User: The target is a SUI1 domain-containing protein from Sapindales.

Target sequence: MVDLDVQIPSAFDPFSETKDSAPGAKGYVHLRVQQRNGKKCVTTVQGLREDFSYQKILKDLKKEFCCNGNVVQDKVMGKVLQLQGDQRMNVLNFLVKGKIVDKEQIKIHGF

Starting nanobody, numbered sequentially along its chain: EVQLVESGGGVVQPGGSLRLSCVASRITFDDYDGAWYRQTPGNQRDWLATIYRYLPPEYADSVKGRFTVSRDNAKNTVYLQMNSLRPEDTALYYCRDLDTGYWGQGTLVTVSS

Co-folded model of the target and the binder:
Amino acid sequence: MVDLDVQIPSAFDPFSETKDSAPGAKGYVHLRVQQRNGKKCVTTVQGLREDFSYQKILKDLKKEFCCNGNVVQDKVMGKVLQLQGDQRMNVLNFLVKGKIVDKEQIKIHGF
Amino acid sequence: EVQLVESGGGVVQPGGSLRLSCVASRITFDDYDGAWYRQTPGNQRDWLATIYRYLPPEYADSVKGRFTVSRDNAKNTVYLQMNSLRPEDTALYYCRDLDTGYWGQGTLVTVSS
Repeated sequence: MVDLDVQIPSAFDPFSETKDSAPGAKGYVHLRVQQRNGKKCVTTVQGLREDFSYQKILKDLKKEFCCNGNVVQDKVMGKVLQLQGDQRMNVLNFLVKGKIVDKEQIKIHGF
Repeated sequence: EVQLVESGGGVVQPGGSLRLSCVASRITFDDYDGAWYRQTPGNQRDWLATIYRYLPPEYADSVKGRFTVSRDNAKNTVYLQMNSLRPEDTALYYCRDLDTGYWGQGTLVTVSS
């Protein structure tokens, strides 16, 4: 008698109505703000999956927020998006509305 | 509200290739997360591949290495390149807009030996 008692259908669908997890939502994404000089600050976005297209995300963020930004590579934190100004809430809304990261996976940090 | 129109289906011999197109009725450069599915009579639609705005594409094991998704945002079009086609690839193929959940009408692919 064959021990395999259930035929596994090949009909896996990561986007079926019974699947709720976003495919790219693993670990936490951290939104931080750092003061640079005087009244200026920088928002950092850390923890996005390494296989995301960071340059395309940055392009869209800069367009949406009308701000400057950069992708930096950090030995400890990996790739980090940097945006001019305090963009923490704008980035949160962008990531959640676009279904890029689940809201529960986003941590917002203060100064 | 998005409408999707698939095209490129047809009859092809085993081992052959086809490229399916999915044109979205969107006004802008619409990056959207799109997916391809197929359906044979009496069965549920099977997921085949997903093309993401910001992630590498994903494929079902059954088509990995043979099918490739791509897009041309200037044409609001997502493509499914199907190579090394087999008789079991015969199905009605659908594209889906994952942002809205809307489906296209389907395009028939027949792989006959």

Expert: All structures and binding outcomes here are predictions from modelled complexes, not measurements.

User: The first round is Y54F+L98Y. In CDR2, Tyr54 lies against the target's Phe52, Lys56, Ile57, Asp60 and Ile100, hydrogen-bonds to Asp60 and pairs backbones with Ser53. In CDR3, Leu98 grazes target Lys99. What happens?

Expert: The pair is predicted to be damaging, and no reliable binding pose emerges. Phenylalanine lacks the hydroxyl that can bond to Asp60, which may matter, but either replacement could be responsible.

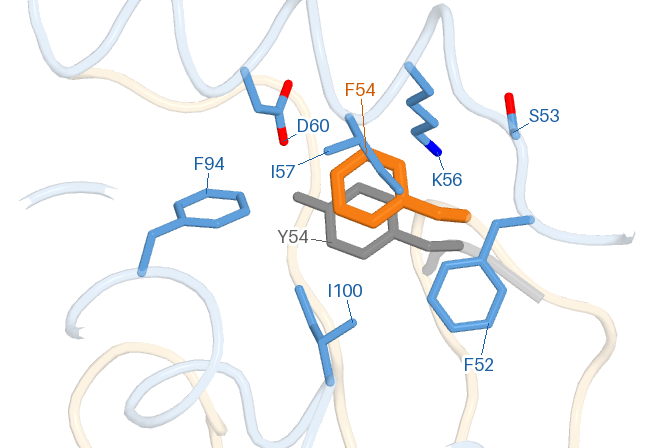
Y54F near target Phe52, Lys56, Ile57 and Asp60, with the old side chain gray, the new one orange and target residues blue. These views use one predicted model apiece and draw its polar contacts as dashes; a bond that most other predictions lack is treated as absent in the text.

User: What about Y54D alone, at that same contact with the target's Ile57, Asp60 and Ile100?

Expert: Predicted affinity is lower, with no dependable pose. Aspartate probably fits poorly because it gives up the ring's nonpolar surface and puts a negative charge beside Asp60.

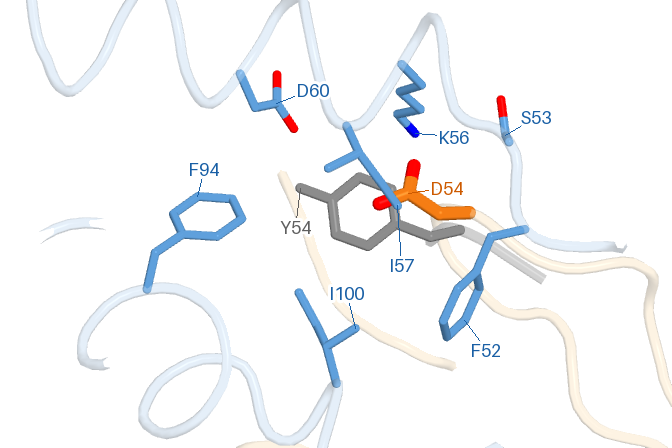
Y54D overlaid on the earlier pose, near target Ile57, Asp60 and Ile100.

User: R53W+Y54F changes that tyrosine along with its CDR2 neighbour Arg53, which bonds through its backbone to target Lys56 and also to the backbone of target Gly98. How does it fare?

Expert: The modelled interaction gets weaker and the placement becomes uncertain. A positive charge and a hydroxyl disappear together near Asp60, so their effects cannot be separated.

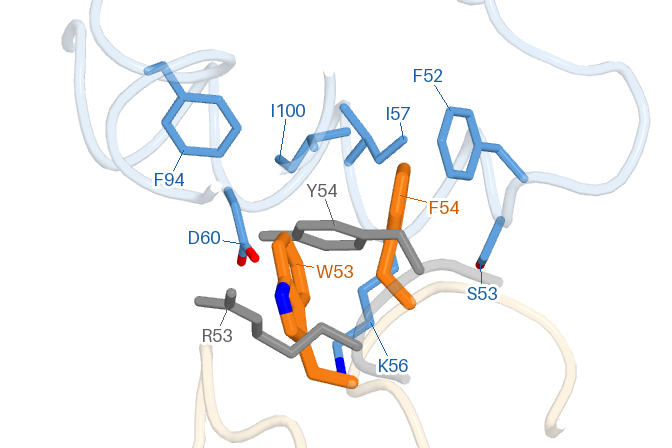
R53W+Y54F overlaid on the earlier pose, near target Phe52, Lys56 and Asp60.

User: And Y52I+Y54T? The binder's Tyr52, in CDR2, has no lasting target contact, while Tyr54 has the contacts already described.

Expert: This is predicted to be damaging, without a trustworthy pose. Threonine has a hydroxyl but is probably too short to cover the tyrosine's site, and Y52I may contribute. The starting sequence remains the working design.

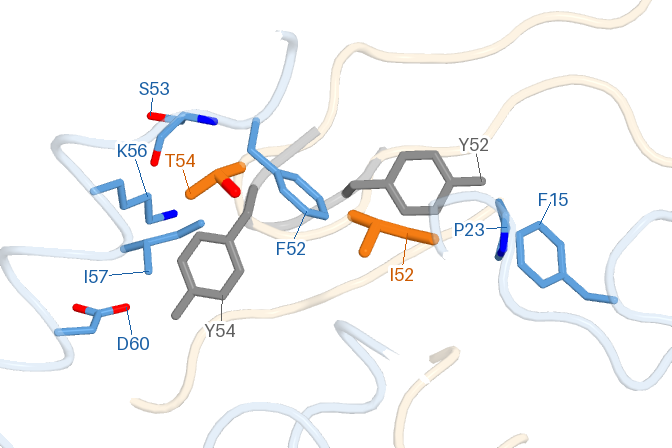
Y52I+Y54T overlaid on the earlier pose, near target Pro23, Phe52 and Asp60.

User: Next is L55M+D99L. Leu55 in CDR2 rests against target Arg49, Asp51 and Phe52, and Asp99 in CDR3 only brushes target Lys99.

Expert: Predicted affinity is higher, and this becomes the working design. Leu99 nestles against the target's Gly98 and Lys99 and bonds to Lys99 through its backbone. Met55 keeps only Phe52, which Tyr54 stops touching. The new CDR3 contact is a plausible source of the gain, though neither replacement is tried alone.

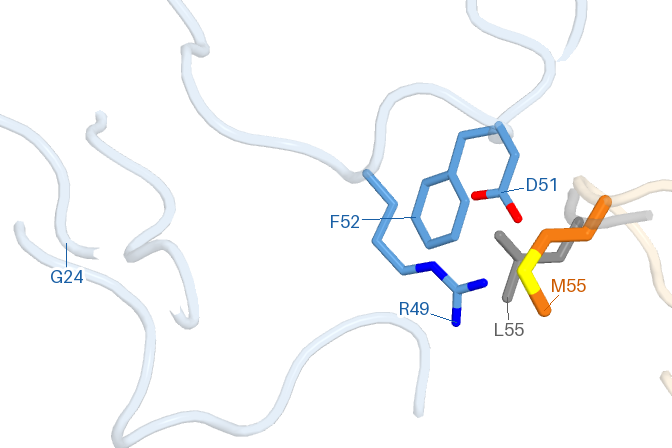
L55M beside target Arg49, Asp51 and Phe52.

User: What does D30Y+R53G do? Asp30 in CDR1 has no persistent contact, and Arg53 now forms a salt bridge with target Asp60.

Expert: The modelled interaction gets much weaker, with no credible pose. Glycine removes the salt bridge and may loosen CDR2, although the new tyrosine could share the blame.

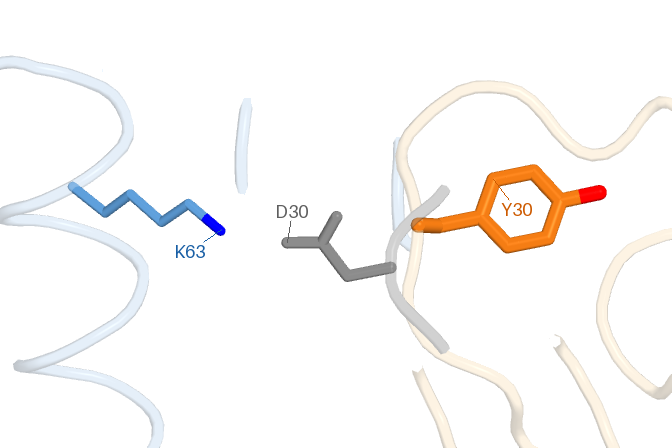
D30Y overlaid on the earlier pose, near target Lys63.

User: How about Y54R? Tyr54 still bonds to the target's Ser53 and Asp60 and lies against Lys56, Ile57 and Ile100.

Expert: It is predicted to be severely damaging, and the complex cannot be placed reliably. Arginine could in principle pair with Asp60, but a flexible, charged chain probably suits the isoleucines and nearby Lys56 poorly.

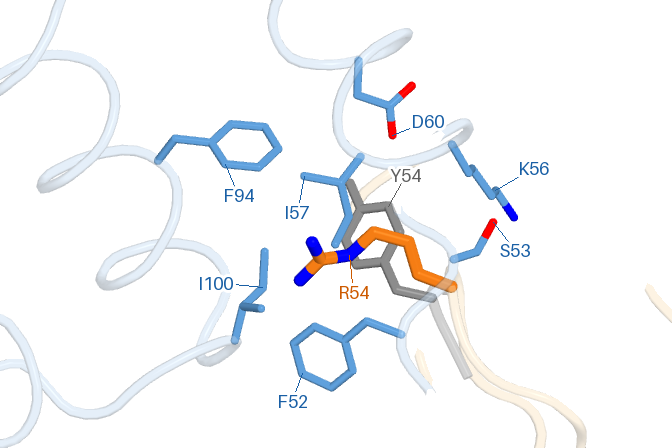
Y54R overlaid on the earlier pose, near target Lys56, Ile57, Asp60 and Ile100.

User: R53E+M55H alters Arg53, the partner of target Asp60, and Met55, which touches target Phe52. What is the result?

Expert: Predicted affinity is far lower, again without a dependable pose. Glutamate would be expected to repel Asp60, and histidine brings polarity to a nonpolar contact. Either or both may count.

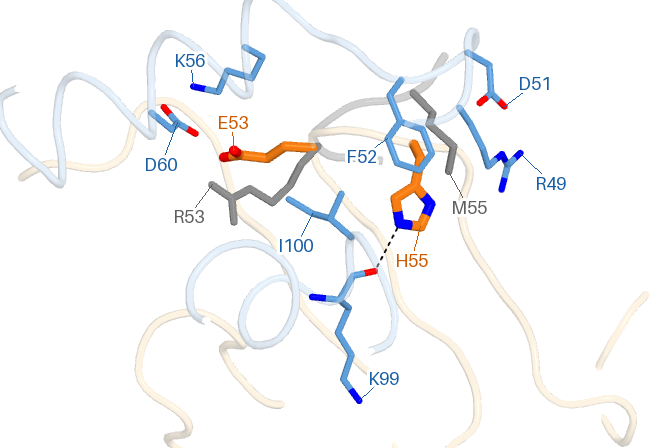
R53E+M55H near target Phe52, Lys56 and Asp60.

User: Then comes L98R. The binder's Leu98 has no stable contact in the working design.

Expert: The modelled interaction gets much stronger, making this the working design. Arg98 hydrogen-bonds to the backbones of target Lys19, Ser21 and Lys99, and its own backbone bonds to Lys99. The pose shifts, bringing the binder's Tyr52 and Met55 onto target Pro23, and Tyr54 onto Phe94. Arginine's long reach and hydrogen-bond donors likely let it fasten two target loops through their backbone carbonyls.

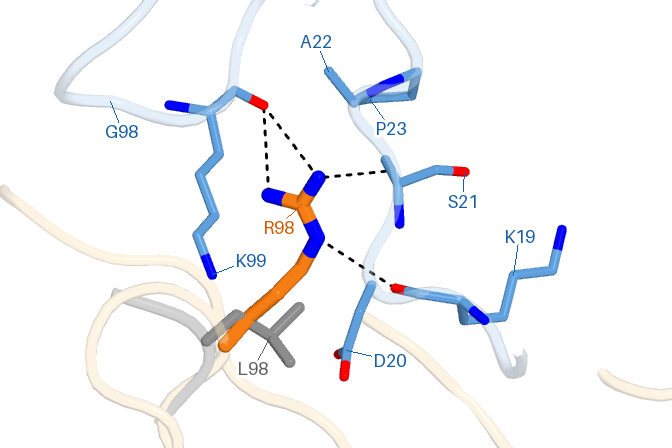
L98R near target Lys19, Ser21 and Lys99, with the old binder overlaid on the new pose.

User: What about R53K+M55W? At this point Arg53 bonds through its backbone to target Lys56, and Met55 touches target Pro23, Arg49 and Phe52.

Expert: The combination is predicted to be advantageous and is carried forward. Lys53 lies along Lys56 and forms a salt bridge with Asp60, while Trp55 covers Pro23, Phe52 and Ile100, a nonpolar patch that plausibly suits a broad ring. The pose shifts again: the binder's Tyr52 leaves Pro23, its framework Tyr37 and CDR3 Arg96 meet target Thr18, and Tyr37 bonds to the Lys19 backbone. The credit belongs to the pair.

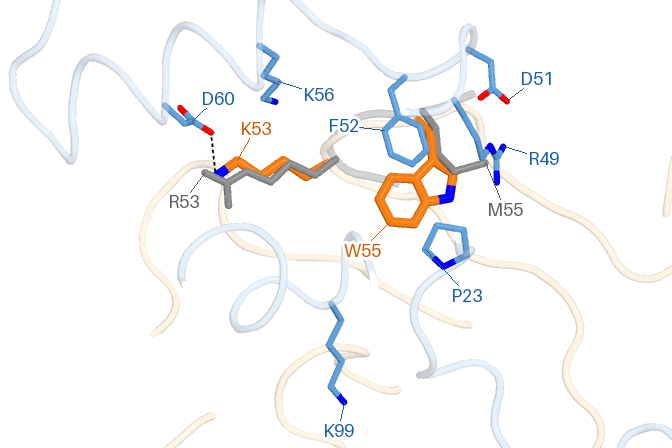
R53K+M55W near target Pro23, Phe52, Lys56 and Asp60.

User: Now R98L. Arg98 lies against target Asp20 and bonds to the backbones of target Asp20, Ser21, Gly98 and Lys99.

Expert: Predicted affinity is much lower, and no reliable pose remains. Leucine's side chain cannot donate hydrogen bonds, which likely leaves those loops unanchored.

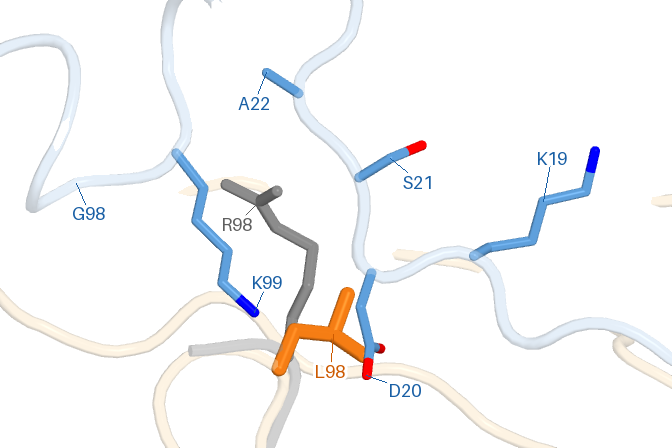
R98L overlaid on the earlier pose, near target Asp20, Ser21, Gly98 and Lys99.

User: And R98S, at the same backbone-bonding arginine?

Expert: This is predicted to be highly damaging too, with the placement unresolved. Serine can hydrogen-bond but is presumably too short to span the loops, so polarity alone seems insufficient.

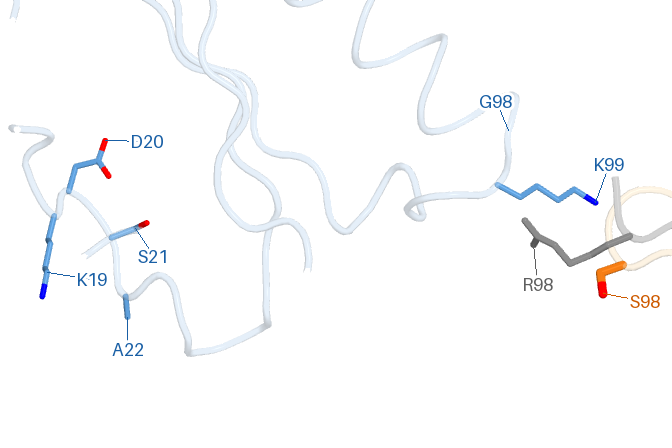
R98S near target Asp20, Ser21, Gly98 and Lys99.

User: In E58Q+R96M, CDR2 Glu58 has no regular contact, while Arg96 touches target Thr18 and Asp20 and forms a salt bridge with the latter. What follows?

Expert: The modelled interaction gets far weaker. Met96 holds no lasting contact, and Gln58 merely skims target Pro14. As the pose shifts, the binder's Tyr37 loses Thr18 and Lys19, and its framework Trp47 moves from Lys19 to Pro14. Losing the charge pair with Asp20 may release this loop, though R96M is not isolated.

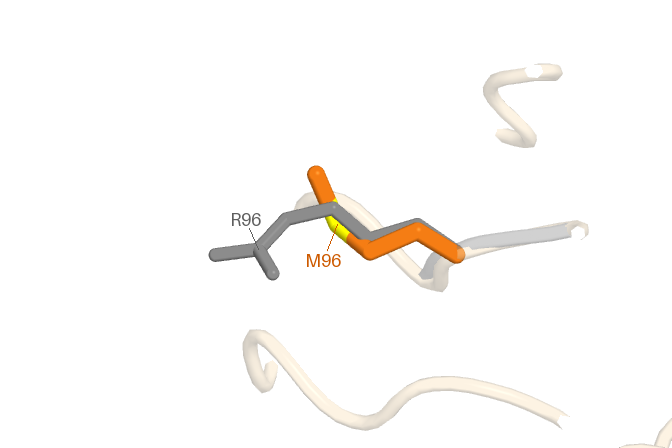
R96M, with the old binder overlaid on the new pose and no target residue close enough to draw.

User: What does D31E do? Asp31 in CDR1 currently makes no consistent contact.

Expert: It is predicted to be tolerated, with essentially no change, and is not adopted. The longer Glu31 reaches target Lys56 for a salt bridge, which may be too exposed to water to add much.

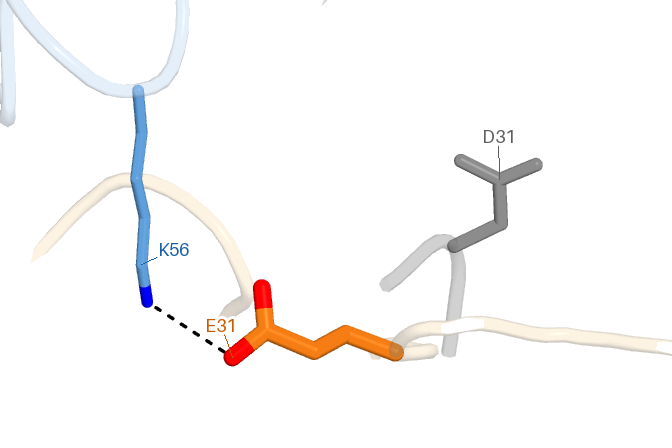
D31E near target Lys56, with the old binder overlaid on the new pose.

User: Next, Y54W+R96K. Tyr54 bonds to target Ser53 and Asp60 and touches Lys56, Ile57, Phe94 and Ile100. Arg96 sits against target Thr18 and Asp20.

Expert: Predicted affinity is far lower. Trp54 keeps the tyrosine's contacts, and Lys96 keeps the Asp20 salt bridge but loses the packing on Thr18 and Asp20. The binder's Lys53 also loses its packing on Lys56 and its bridge to Asp60. The larger ring may disturb its neighbour, or lysine may fit the loop less well than arginine.

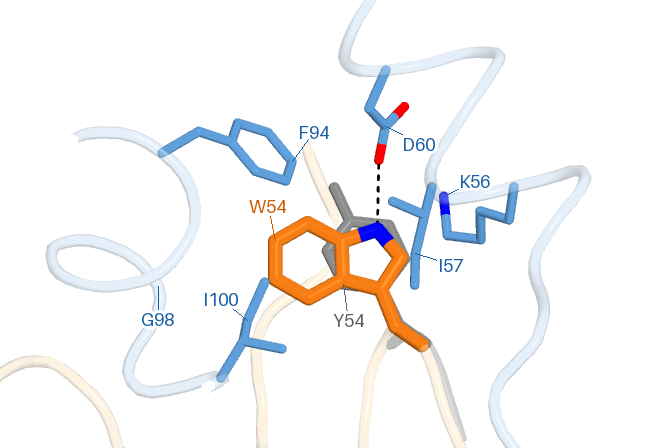
Y54W near target Lys56, Asp60, Phe94 and Ile100, with the old binder overlaid on the new pose.

User: W55L+L99D restores two starting residues. Trp55 covers target Pro23, Phe52 and Ile100, and Leu99 rests on target Gly98 and Lys99. How does that go?

Expert: The modelled interaction gets much weaker, and the binder takes a different pose. Leu55 touches Pro23, Arg49, Asp51 and Phe52 but misses Ile100, and Asp99 has no sustained contact. Together they suggest that nonpolar cover around target Gly98 to Ile100 matters.

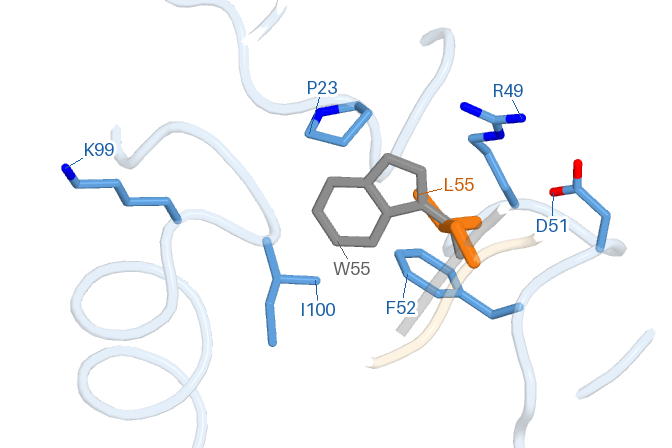
W55L near target Pro23, Arg49, Phe52 and Ile100.

User: What about F29D? Phe29 in CDR1 has no lasting contact with the target.

Expert: Predicted affinity is about the same, so the working design stands. Asp29 forms a salt bridge with target Lys63, apparently too peripheral to make a difference.

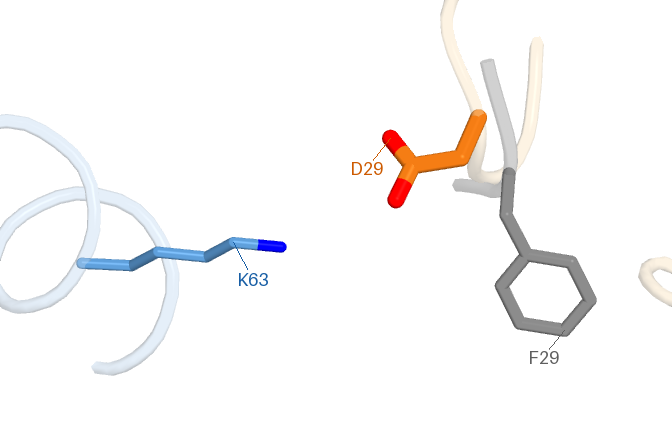
F29D near target Lys63.

User: And W55G+R98F? Trp55 lies on the patch around target Phe52, and Arg98 bonds to the loops holding target Ser21 and Lys99.

Expert: The pair is predicted to be severely damaging, leaving no credible pose. Glycine has no side chain to cover the patch, and phenylalanine cannot supply arginine's hydrogen bonds, so both probably contribute.

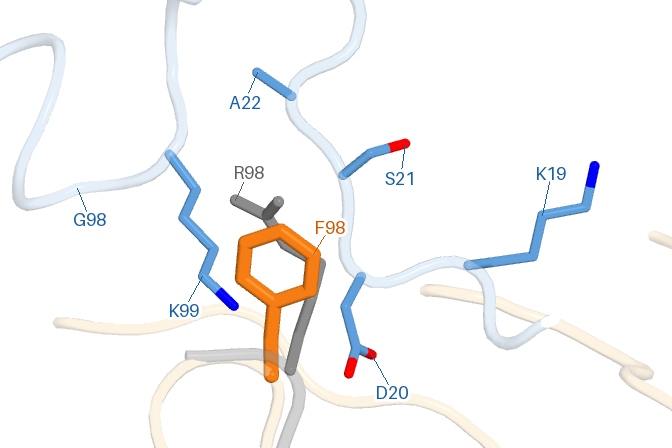
R98F overlaid on the earlier pose, near target Asp20, Ser21, Gly98 and Lys99.

User: What happens with F29D+D31E? Neither Phe29 nor Asp31 holds a steady contact in the working design.

Expert: Predicted affinity is higher, and both replacements are kept. Glu31 forms its salt bridge with target Lys56, and the binder's Lys53 gains a backbone hydrogen bond to that residue, while Asp29 has no stable partner. Each replacement is neutral alone, and the contacts do not fully explain the joint gain.

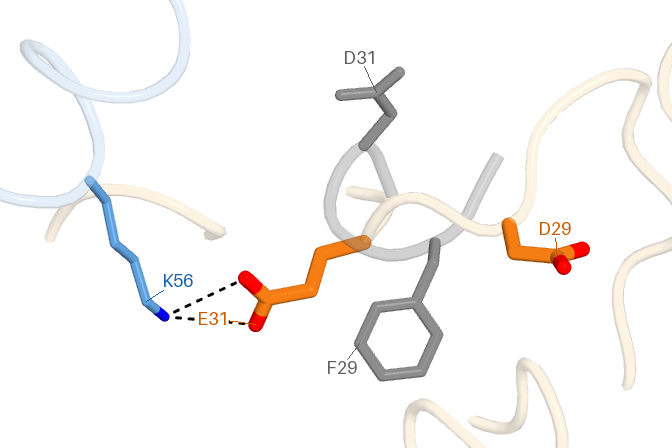
F29D+D31E near target Lys56, with the old binder overlaid on the new pose.

User: Which design is best overall?

Expert: It is this last one, carrying F29D+D31E+R53K+L55W+L98R+D99L. Its predicted affinity is far higher than the starting nanobody's, and its interface is modelled with confidence.

Its sequence is: EVQLVESGGGVVQPGGSLRLSCVASRITDDEYDGAWYRQTPGNQRDWLATIYKYWPPEYADSVKGRFTVSRDNAKNTVYLQMNSLRPEDTALYYCRDRLTGYWGQGTLVTVSS

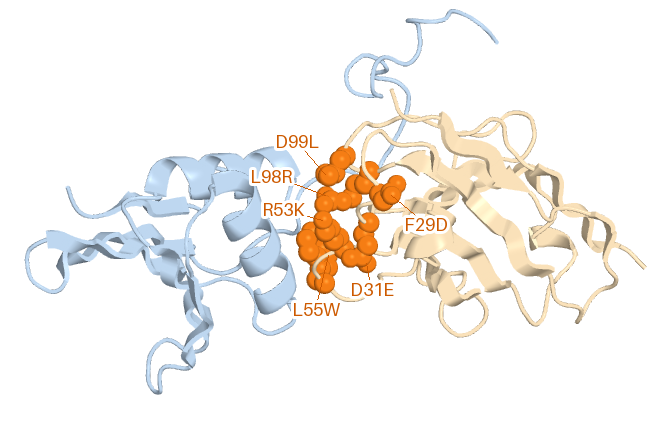
The whole final complex, with the target pale blue, the binder pale orange and side chains that differ from the start as orange spheres.

User: What does this target want from a binder?

Expert: The predictions favor anchors in both CDR2 and CDR3. The clearest is arginine at binder position 98, bonding to the target backbone at Asp20, Ser21, Gly98 and Lys99. Beside it, they favor Arg96 against target Thr18 and Asp20, and a nonpolar Leu99 on target Gly98 and Lys99. Framework Tyr37 and Trp47 add support at target Thr18 and Lys19.

In CDR2 they favor Tyr54, which combines a ring against target Ile57, Phe94 and Ile100 with a hydrogen bond to Asp60. A positive residue at 53 complements Asp60, and a broad nonpolar Trp55 covers target Pro23, Phe52 and Ile100. The preferences at 53, 55, 96 and 99 rest on paired replacements and are less certain. In CDR1, Glu31 pairs with target Lys56 but is predicted to help only alongside Asp29.

The predictions argue against short or nonpolar side chains at 98, charged ones at 54, removing the positive charge at 53 or 96, and shrinking the nonpolar cover at 55 and 99.